# Nanobody designs against a Streptomyces transcriptional regulator

The target is a helix-turn-helix transcriptional regulator from Streptomyces, possibly a single domain of it. All structures and binding outcomes here are computed, not measured.

Target sequence: MPRVIPPDPRLLERRRRIAAQIRAARLHANLSQQDVIRRTGMDRSAYQDVEAGRTSPLLDNLLRISDAIGVPLSDLVREEGPPASGSP

Starting nanobody (VHH): QVQLVESGGSLVQPGGSLRLSCAASGRGVSDLTIGWFRQAPGKEREFVAAIGWSNGRTNYADSAKGRFTLSRDNTKNTVYLQMNSLKPDDTAVYYCAADYSRYLVRDAEAYFYWGQGTQVTVSS

Computed backbone of the complex, before any changes:
């Protein structure tokens, strides 16, 4: 019997935030979506879904996107640091 | 999760001044880029200005240069938009927005977190 893990709202929020960061990096590099699609070899709709936060891309696709844009992967996936010791 | 609350919008006369505030709360606030956007009735949302929280770098729309100034108060986790020489064309709902990108982009779709907006009306 397959098990379905309910969507984690925080996971979905983090996905959408990363998608927005990818879009920001692309725009900063003065690249169109078509430029990134061409450089990565990704399917057009698959890339568009990544930037819209609709899918969870494979790590290799994130690496290809970072190479296509010319930034390290860390720029695309940056999140806040952990809270200070003793904080919730 | 980051929450943004704008304040300071009001009715002012042409030529007047107004200071908007964007109070940020949540995790990682010091890593944010804060952008200001505005939307007049029947128009698309328009970039006004952006500031990087940690480094203080700014990017202003042409319509804001020379009249609007961004500043920040790290002790209050608040960014201010000082608006001088206001014109009727500045009438809009002003939104602050945030993202962890440090690129100060003008595109609203690059910003993930959004406030509820504050109304600025410039009218005699």
């Amino acid at each position: 019997m397959p098990r379905v893990i309910p969507p984690d709202p925080r996971l979905l929020e983090r996905r959408r935030r990363i998608a927005a960061q990818i879009r920001a990096a692309r725009l900063h590099a003065n690249l169109s979506q078509q430029d990134v699609i061409r450089r990565t070899g990704m399917d057009r709709s698959a890339y568009q879904d990544v930037e819209a936060g609709r899918t969870s891309p494979l790590l290799d696709n994130l690496l290809r996107i970072s190479d296509a844009i010319g930034v390290p992967l860390s720029d695309l996936v940056r999140e806040e640091g952990p809270p200070a010791s003793g904080s919730p | 999760q980051v929450q943004l609350v704008e304040s300071g919008g009001s009715l002012v006369q042409p030529g007047g001044s107004l200071r908007l505030s964007c109070a940020a709360s949540g995790r990682g606030v010091s890593d944010l880029t804060i952008g200001w956007f505005r939307q007049a009735p029947g128009k698309e949302r328009e970039f006004v200005a952006a500031i990087g929280w940690s480094n203080g770098r700014t990017n202003y729309a042409d319509s804001a240069k020379g009249r609007f100034t961004l500043s920040r108060d790290n002790t209050k986790n608040t960014v201010y938009l000082q608006m001088n020489s206001l014109k009727p064309d500045d009438t809009a709902v002003y939104y602050c927005a945030a993202d962890y990108s440090r690129y100060l982009v003008r595109d609203a779709e690059a910003y993930f977190y959004w406030g509820q907006g504050t109304q600025v009306t410039v009218s005699s």

The starting design has no reliably predicted position on the target and serves as the first running best. Numbering is sequential along each chain, with no antibody scheme applied. Every substitution is in the binder, and the residues it contacts are the target's.

## Design 1

G52R in CDR2 joins S101A and F112D in CDR3; the old residues have no dependable contacts. The combination is expected to help and becomes the running best. Arg52 forms a salt bridge with target Glu80, Asp112 forms one with Arg23, and Ala101 grazes Ala20, Gln21 and Ala24. The two charge pairs plausibly anchor the binder, though no substitution is isolated.

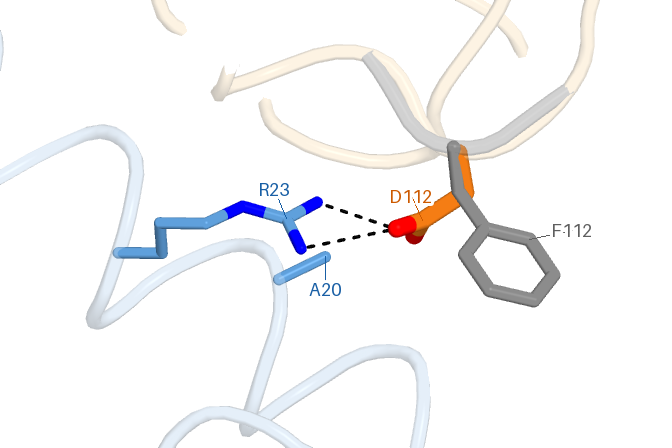
F112D near target Ala20 and Arg23, with the old side chain gray, the new one orange and target residues blue. Only one of the repeated predictions is pictured each time, with dashes for its possible hydrogen bonds; the text counts only contacts that most of the models share.

## Design 2

V105Y enlarges a CDR3 valine that rests against the target's helical Ala24 and Leu27. It is predicted to destabilize the complex severely, leaving no credible pose. The aromatic ring may be too bulky for this hydrophobic patch.

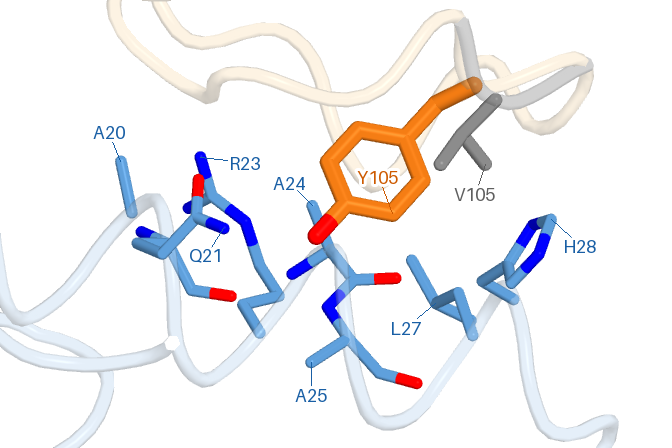
V105Y, overlaid on the earlier pose, by target Ala24, Leu27 and His28.

## Design 3

D31E lengthens a CDR1 residue salt-bridged to target Arg17, Y100H replaces a CDR3 ring lying against the same arginine, and V105L alters the contact with Ala24 and Leu27. Together they are expected to reduce affinity, and the placement becomes uncertain. These modest changes suggest that shape matters, but their effects cannot be separated.

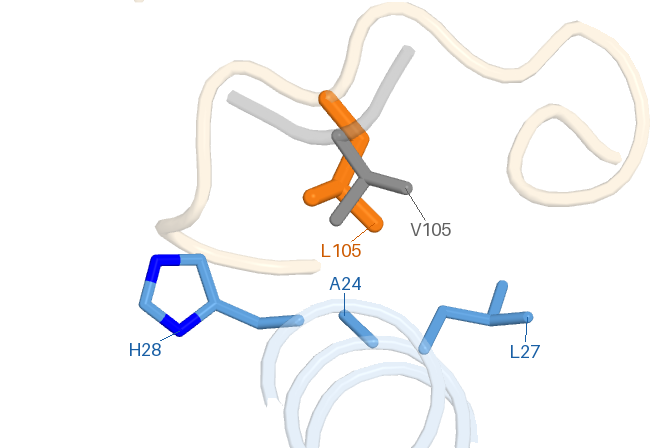
V105L beside target Ala24, Leu27 and His28.

## Design 4

R27K changes a CDR1 arginine paired with target Glu13 and close to Arg10. R52H changes the partner of Glu80, and D107G removes a CDR3 side chain touching Leu27. The set is predicted to diminish binding sharply. No clear pose remains, and any of the three could be responsible.

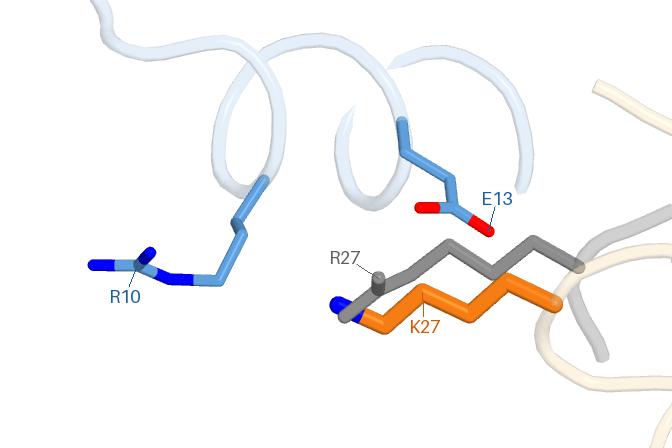
R27K near target Arg10 and Glu13.

## Design 5

S54Y replaces a CDR2 serine hydrogen-bonded to target Glu80, and A110Y a CDR3 alanine whose backbone bonds to Arg23. R102N shortens a CDR3 arginine that contacts Gln21, Arg78 and Glu80 and forms a salt bridge with Asp75. The result is predicted to be highly deleterious, with no settled pose. Losing the arginine's network or crowding by the tyrosines could explain it.

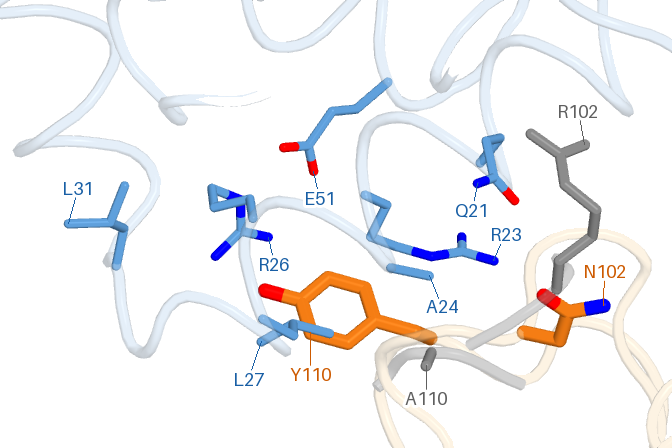
R102N and A110Y, overlaid on the earlier pose, with target Gln21, Arg23 and Leu27.

## Design 6

R52H alone changes the salt-bridge partner of target Glu80. It is expected to hurt badly, and the binder cannot be placed reliably. Histidine is shorter and mostly uncharged, so it probably cannot sustain the pair. This substitution could by itself account for Design 4.

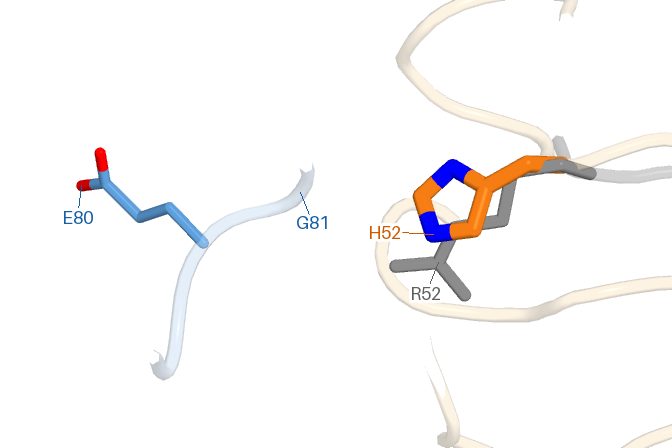
R52H beside target Glu80 and Gly81.

## Design 7

Y103L replaces a CDR3 tyrosine that lies across target Gln21, Ala24, Ala25 and His28 and hydrogen-bonds to Asp75. Predicted affinity falls steeply, and no convincing pose survives. Leucine lacks both the broad ring and the hydroxyl, which together seem to link two target helices.

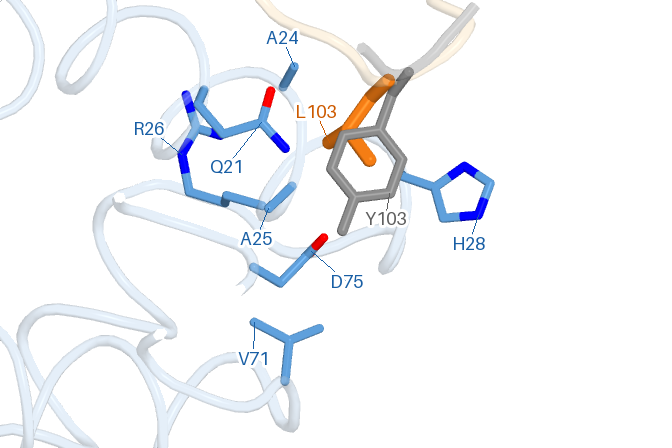
Y103L, overlaid on the earlier pose, among target Gln21, Ala24, His28 and Asp75.

## Design 8

G28S modifies a CDR1 glycine that only brushes target Arg17, and D107N neutralizes the aspartate against Leu27. The pair is predicted to boost binding and becomes the running best. Ser28 hydrogen-bonds to Arg17, while Asn107 keeps the Leu27 contact. Either the new bond or the removal of charge beside a hydrophobic residue may be the reason.

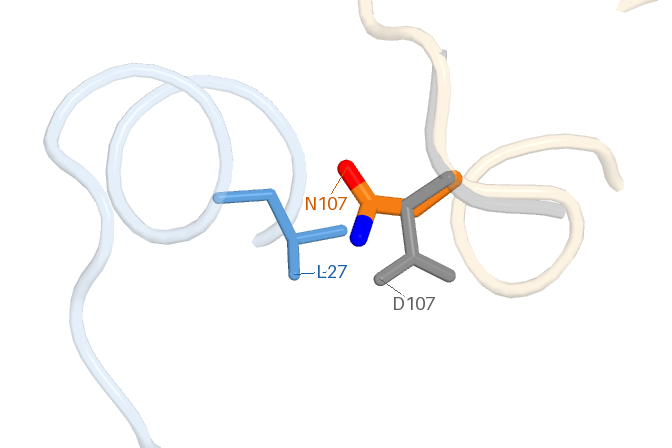
D107N next to target Leu27.

## Design 9

D31V replaces the aspartate that pairs with target Arg17 and sits near the similarly charged Glu80. This is predicted to be strongly deleterious, and the pose becomes unreliable. The salt bridge apparently matters more than any repulsion from Glu80.

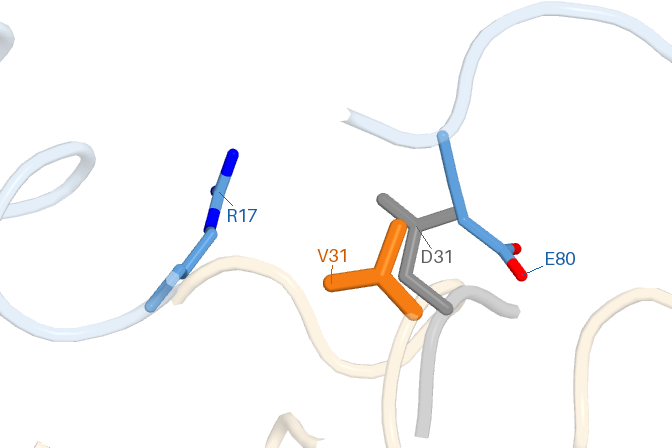
D31V with target Arg17 and Glu80.

## Design 10

D99V changes a CDR3 aspartate with no persistent target contact. It is expected to enhance affinity and joins the running best. Val99 only skims target Ala20 and Arg23, too little to explain the gain; an effect on loop shape is possible.

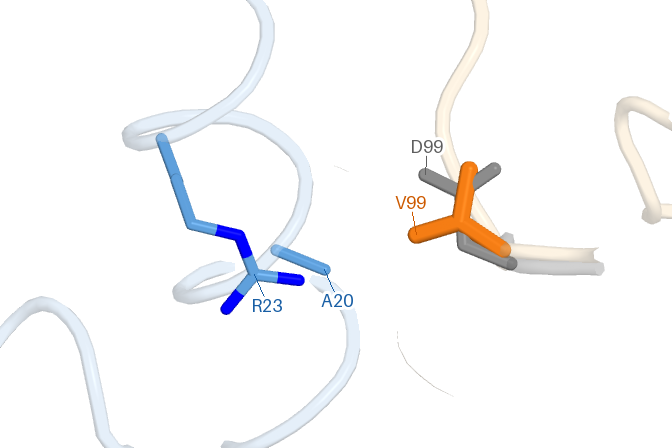
D99V near target Ala20 and Arg23.

## Design 11

N55S alters a CDR2 asparagine that makes no regular contact with the target. The substitution is predicted to be neutral and is not kept. Ser55 also stays off the interface, which likely explains the indifference.

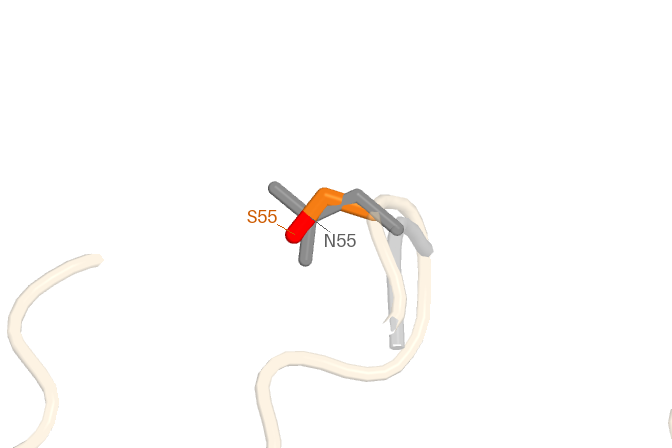
N55S, with no target residue close enough to draw.

## Design 12

Y100N, A101S and R102H change consecutive CDR3 residues: the tyrosine on target Arg17, the alanine grazing Ala20, Gln21 and Ala24, and the arginine bonded to the Asp75 and Arg78 backbones. They are expected to hurt. Asn100 still touches Arg17, Ser101 and His102 hydrogen-bond to Gln21, and Val105 gains His28. However, the bonds to the target backbone disappear, as does the salt bridge from binder Glu109 to Arg26, and these losses probably outweigh the gains.

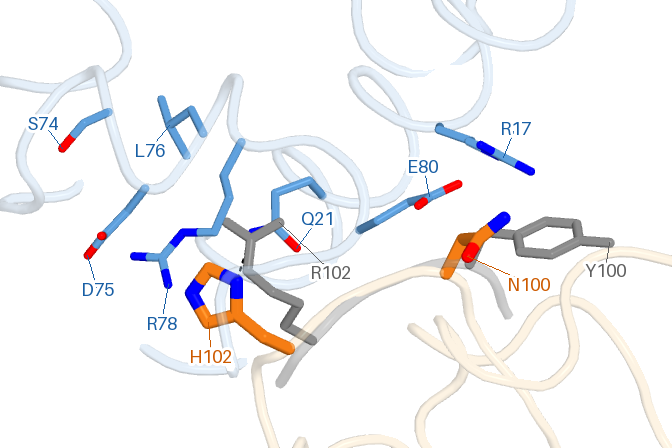
R102H and Y100N with target Arg17, Gln21, Asp75 and Arg78.

## Design 13

N55S is combined with R106P and A108E in CDR3, all at positions lacking steady target contacts. The trio is predicted to stabilize the complex and becomes the running best. The new residues also stay clear of the target, but binder Val105 trades its Ala24 contact for His28. Since N55S alone was neutral, the CDR3 pair is the likelier cause, perhaps through proline restraining the loop.

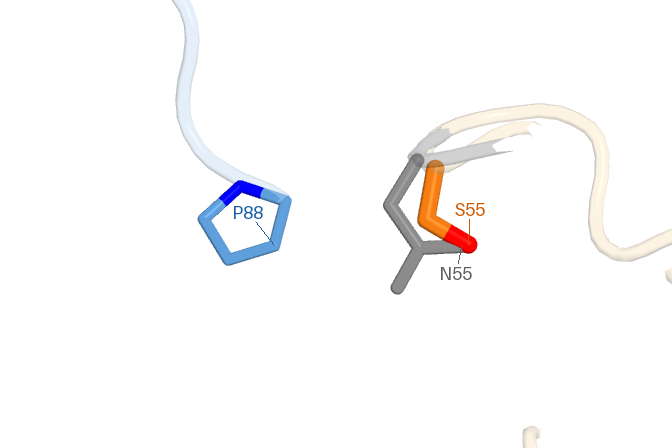
N55S near target Pro88.

## Design 14

Y100R replaces the ring on target Arg17, and R102I the arginine paired with Asp75. A large drop in affinity is expected. Arg100 puts positive charge beside Arg17, and Ile102 keeps only its backbone bond to Gln21. Although binder Ala101 now presses on Gln21, Arg52 loses its salt bridge to Glu80 and Tyr103 its bond to Asp75. Repulsion and lost polar contacts may both contribute.

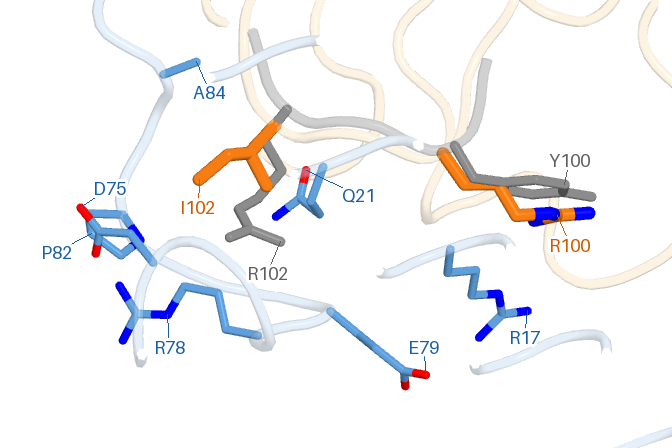
R102I and Y100R with target Arg17, Gln21, Asp75 and Arg78.

## Design 15

S30R changes a CDR1 serine with no lasting contact, and R52K the partner of target Glu80. The pair is predicted to leave binding about the same and is not kept. Arg30 finds no partner, while Lys52 preserves the salt bridge. Unlike histidine, lysine seems to supply enough reach and charge.

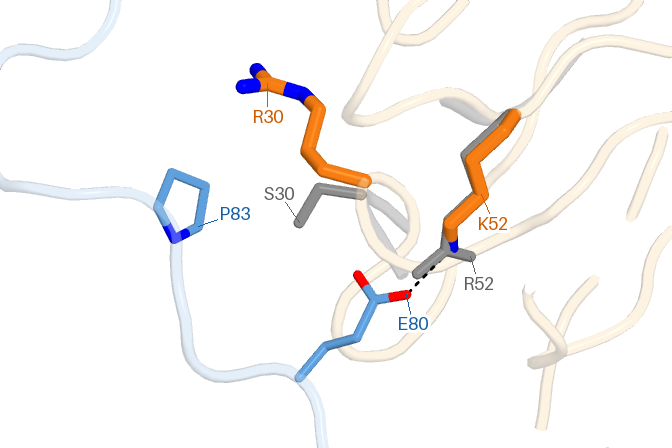
R52K and S30R with target Glu80 and Pro83.

## Design 16

S30V and S54H replace serines that currently lack stable contacts, while R102L replaces the arginine engaging target Gln21, Asp75 and Arg78. The design is predicted to diminish binding. Val30 has no partner and His54 just reaches Glu80. Leu102 lies against Gln21, Arg78 and Glu80, but its side chain cannot form salt bridges or hydrogen bonds, and binder Tyr103 loses its bond to Asp75. Hydrophobic contact seems a poor substitute for this polar network.

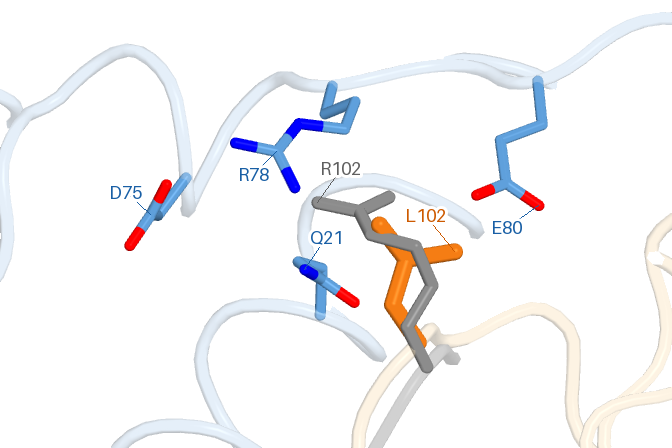
R102L among target Gln21, Asp75, Arg78 and Glu80.

## Design 17

S28R changes a serine now only brushing target Arg17, while R52Q and D112I replace the salt-bridge partners of Glu80 and Arg23. This is expected to hurt greatly, and no trustworthy pose emerges. Removing two charge pairs while adding positive charge near Arg17 offers several possible causes.

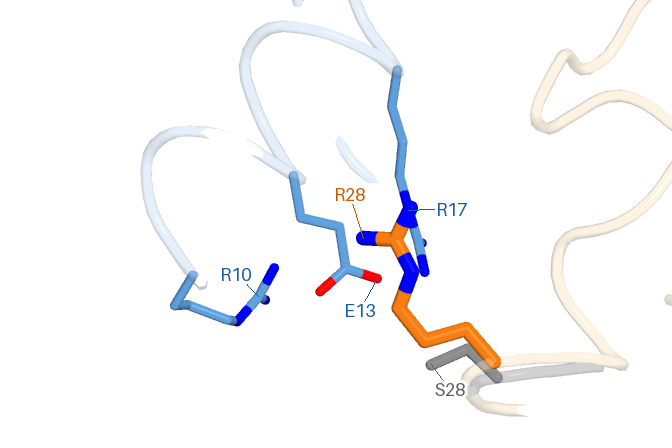
S28R, overlaid on the earlier pose, near target Arg10, Glu13 and Arg17.

## Design 18

R52K changes the partner of target Glu80, and Y100E the ring on Arg17. E109V replaces a CDR3 glutamate that pairs with Arg26, touches Leu27, bonds to Arg23 through its backbone and sits near Glu51. The combination is predicted to destabilize the complex markedly, with no defined pose. Lys52 was tolerated in Design 15, so the lost ring or the lost Arg26 salt bridge is more suspect.

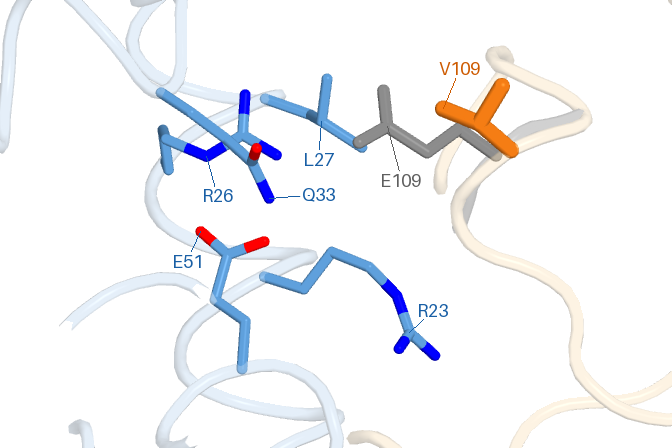
E109V, overlaid on the earlier pose, with target Arg23, Arg26, Leu27 and Glu51.

## The overall best

Design 13 is the overall best, with a confidently modelled interface and far stronger predicted binding than the start. It carries G28S, G52R, N55S, D99V, S101A, R106P, D107N, A108E and F112D.

Final sequence: QVQLVESGGSLVQPGGSLRLSCAASGRSVSDLTIGWFRQAPGKEREFVAAIRWSSGRTNYADSAKGRFTLSRDNTKNTVYLQMNSLKPDDTAVYYCAAVYARYLVPNEEAYDYWGQGTQVTVSS

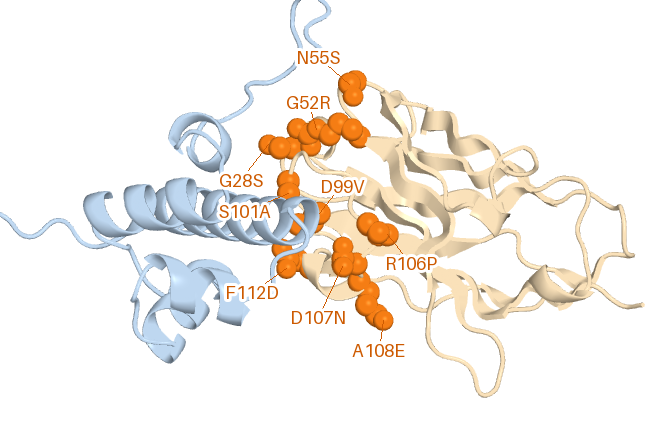
The final complex, with the target pale blue, the binder pale orange and side chains that differ from the start as orange spheres.

## What this target wants

The predictions favor a binder that covers the target helix from Glu13 to His28 and reaches across to Asp75, Arg78 and Glu80. At the center, they favor binder Tyr103 for its ring and its bond to Asp75, and compact Val105 against Leu27 and His28, with Asn107 also on Leu27. Arg102 adds a salt bridge and bonds to the target backbone, and Tyr100 lies on Arg17. Every design replacing either fares worse, though always alongside other substitutions.

Around this center, the predictions favor complementary charges. Binder Asp31 pairs with target Arg17, and a long, positive side chain at 52 with Glu80; single substitutions support both. Binder Arg27 with Glu13, Glu109 with Arg26 and Asp112 with Arg23 complete the set, on less direct evidence.

The predictions argue against tyrosine at binder position 105, leucine at 103, removing the charge at 31 or 52 and, more tentatively, adding positive charge beside target Arg17. Positions with little direct contact, such as 99, 106 and 108, appear to offer more room for improvement.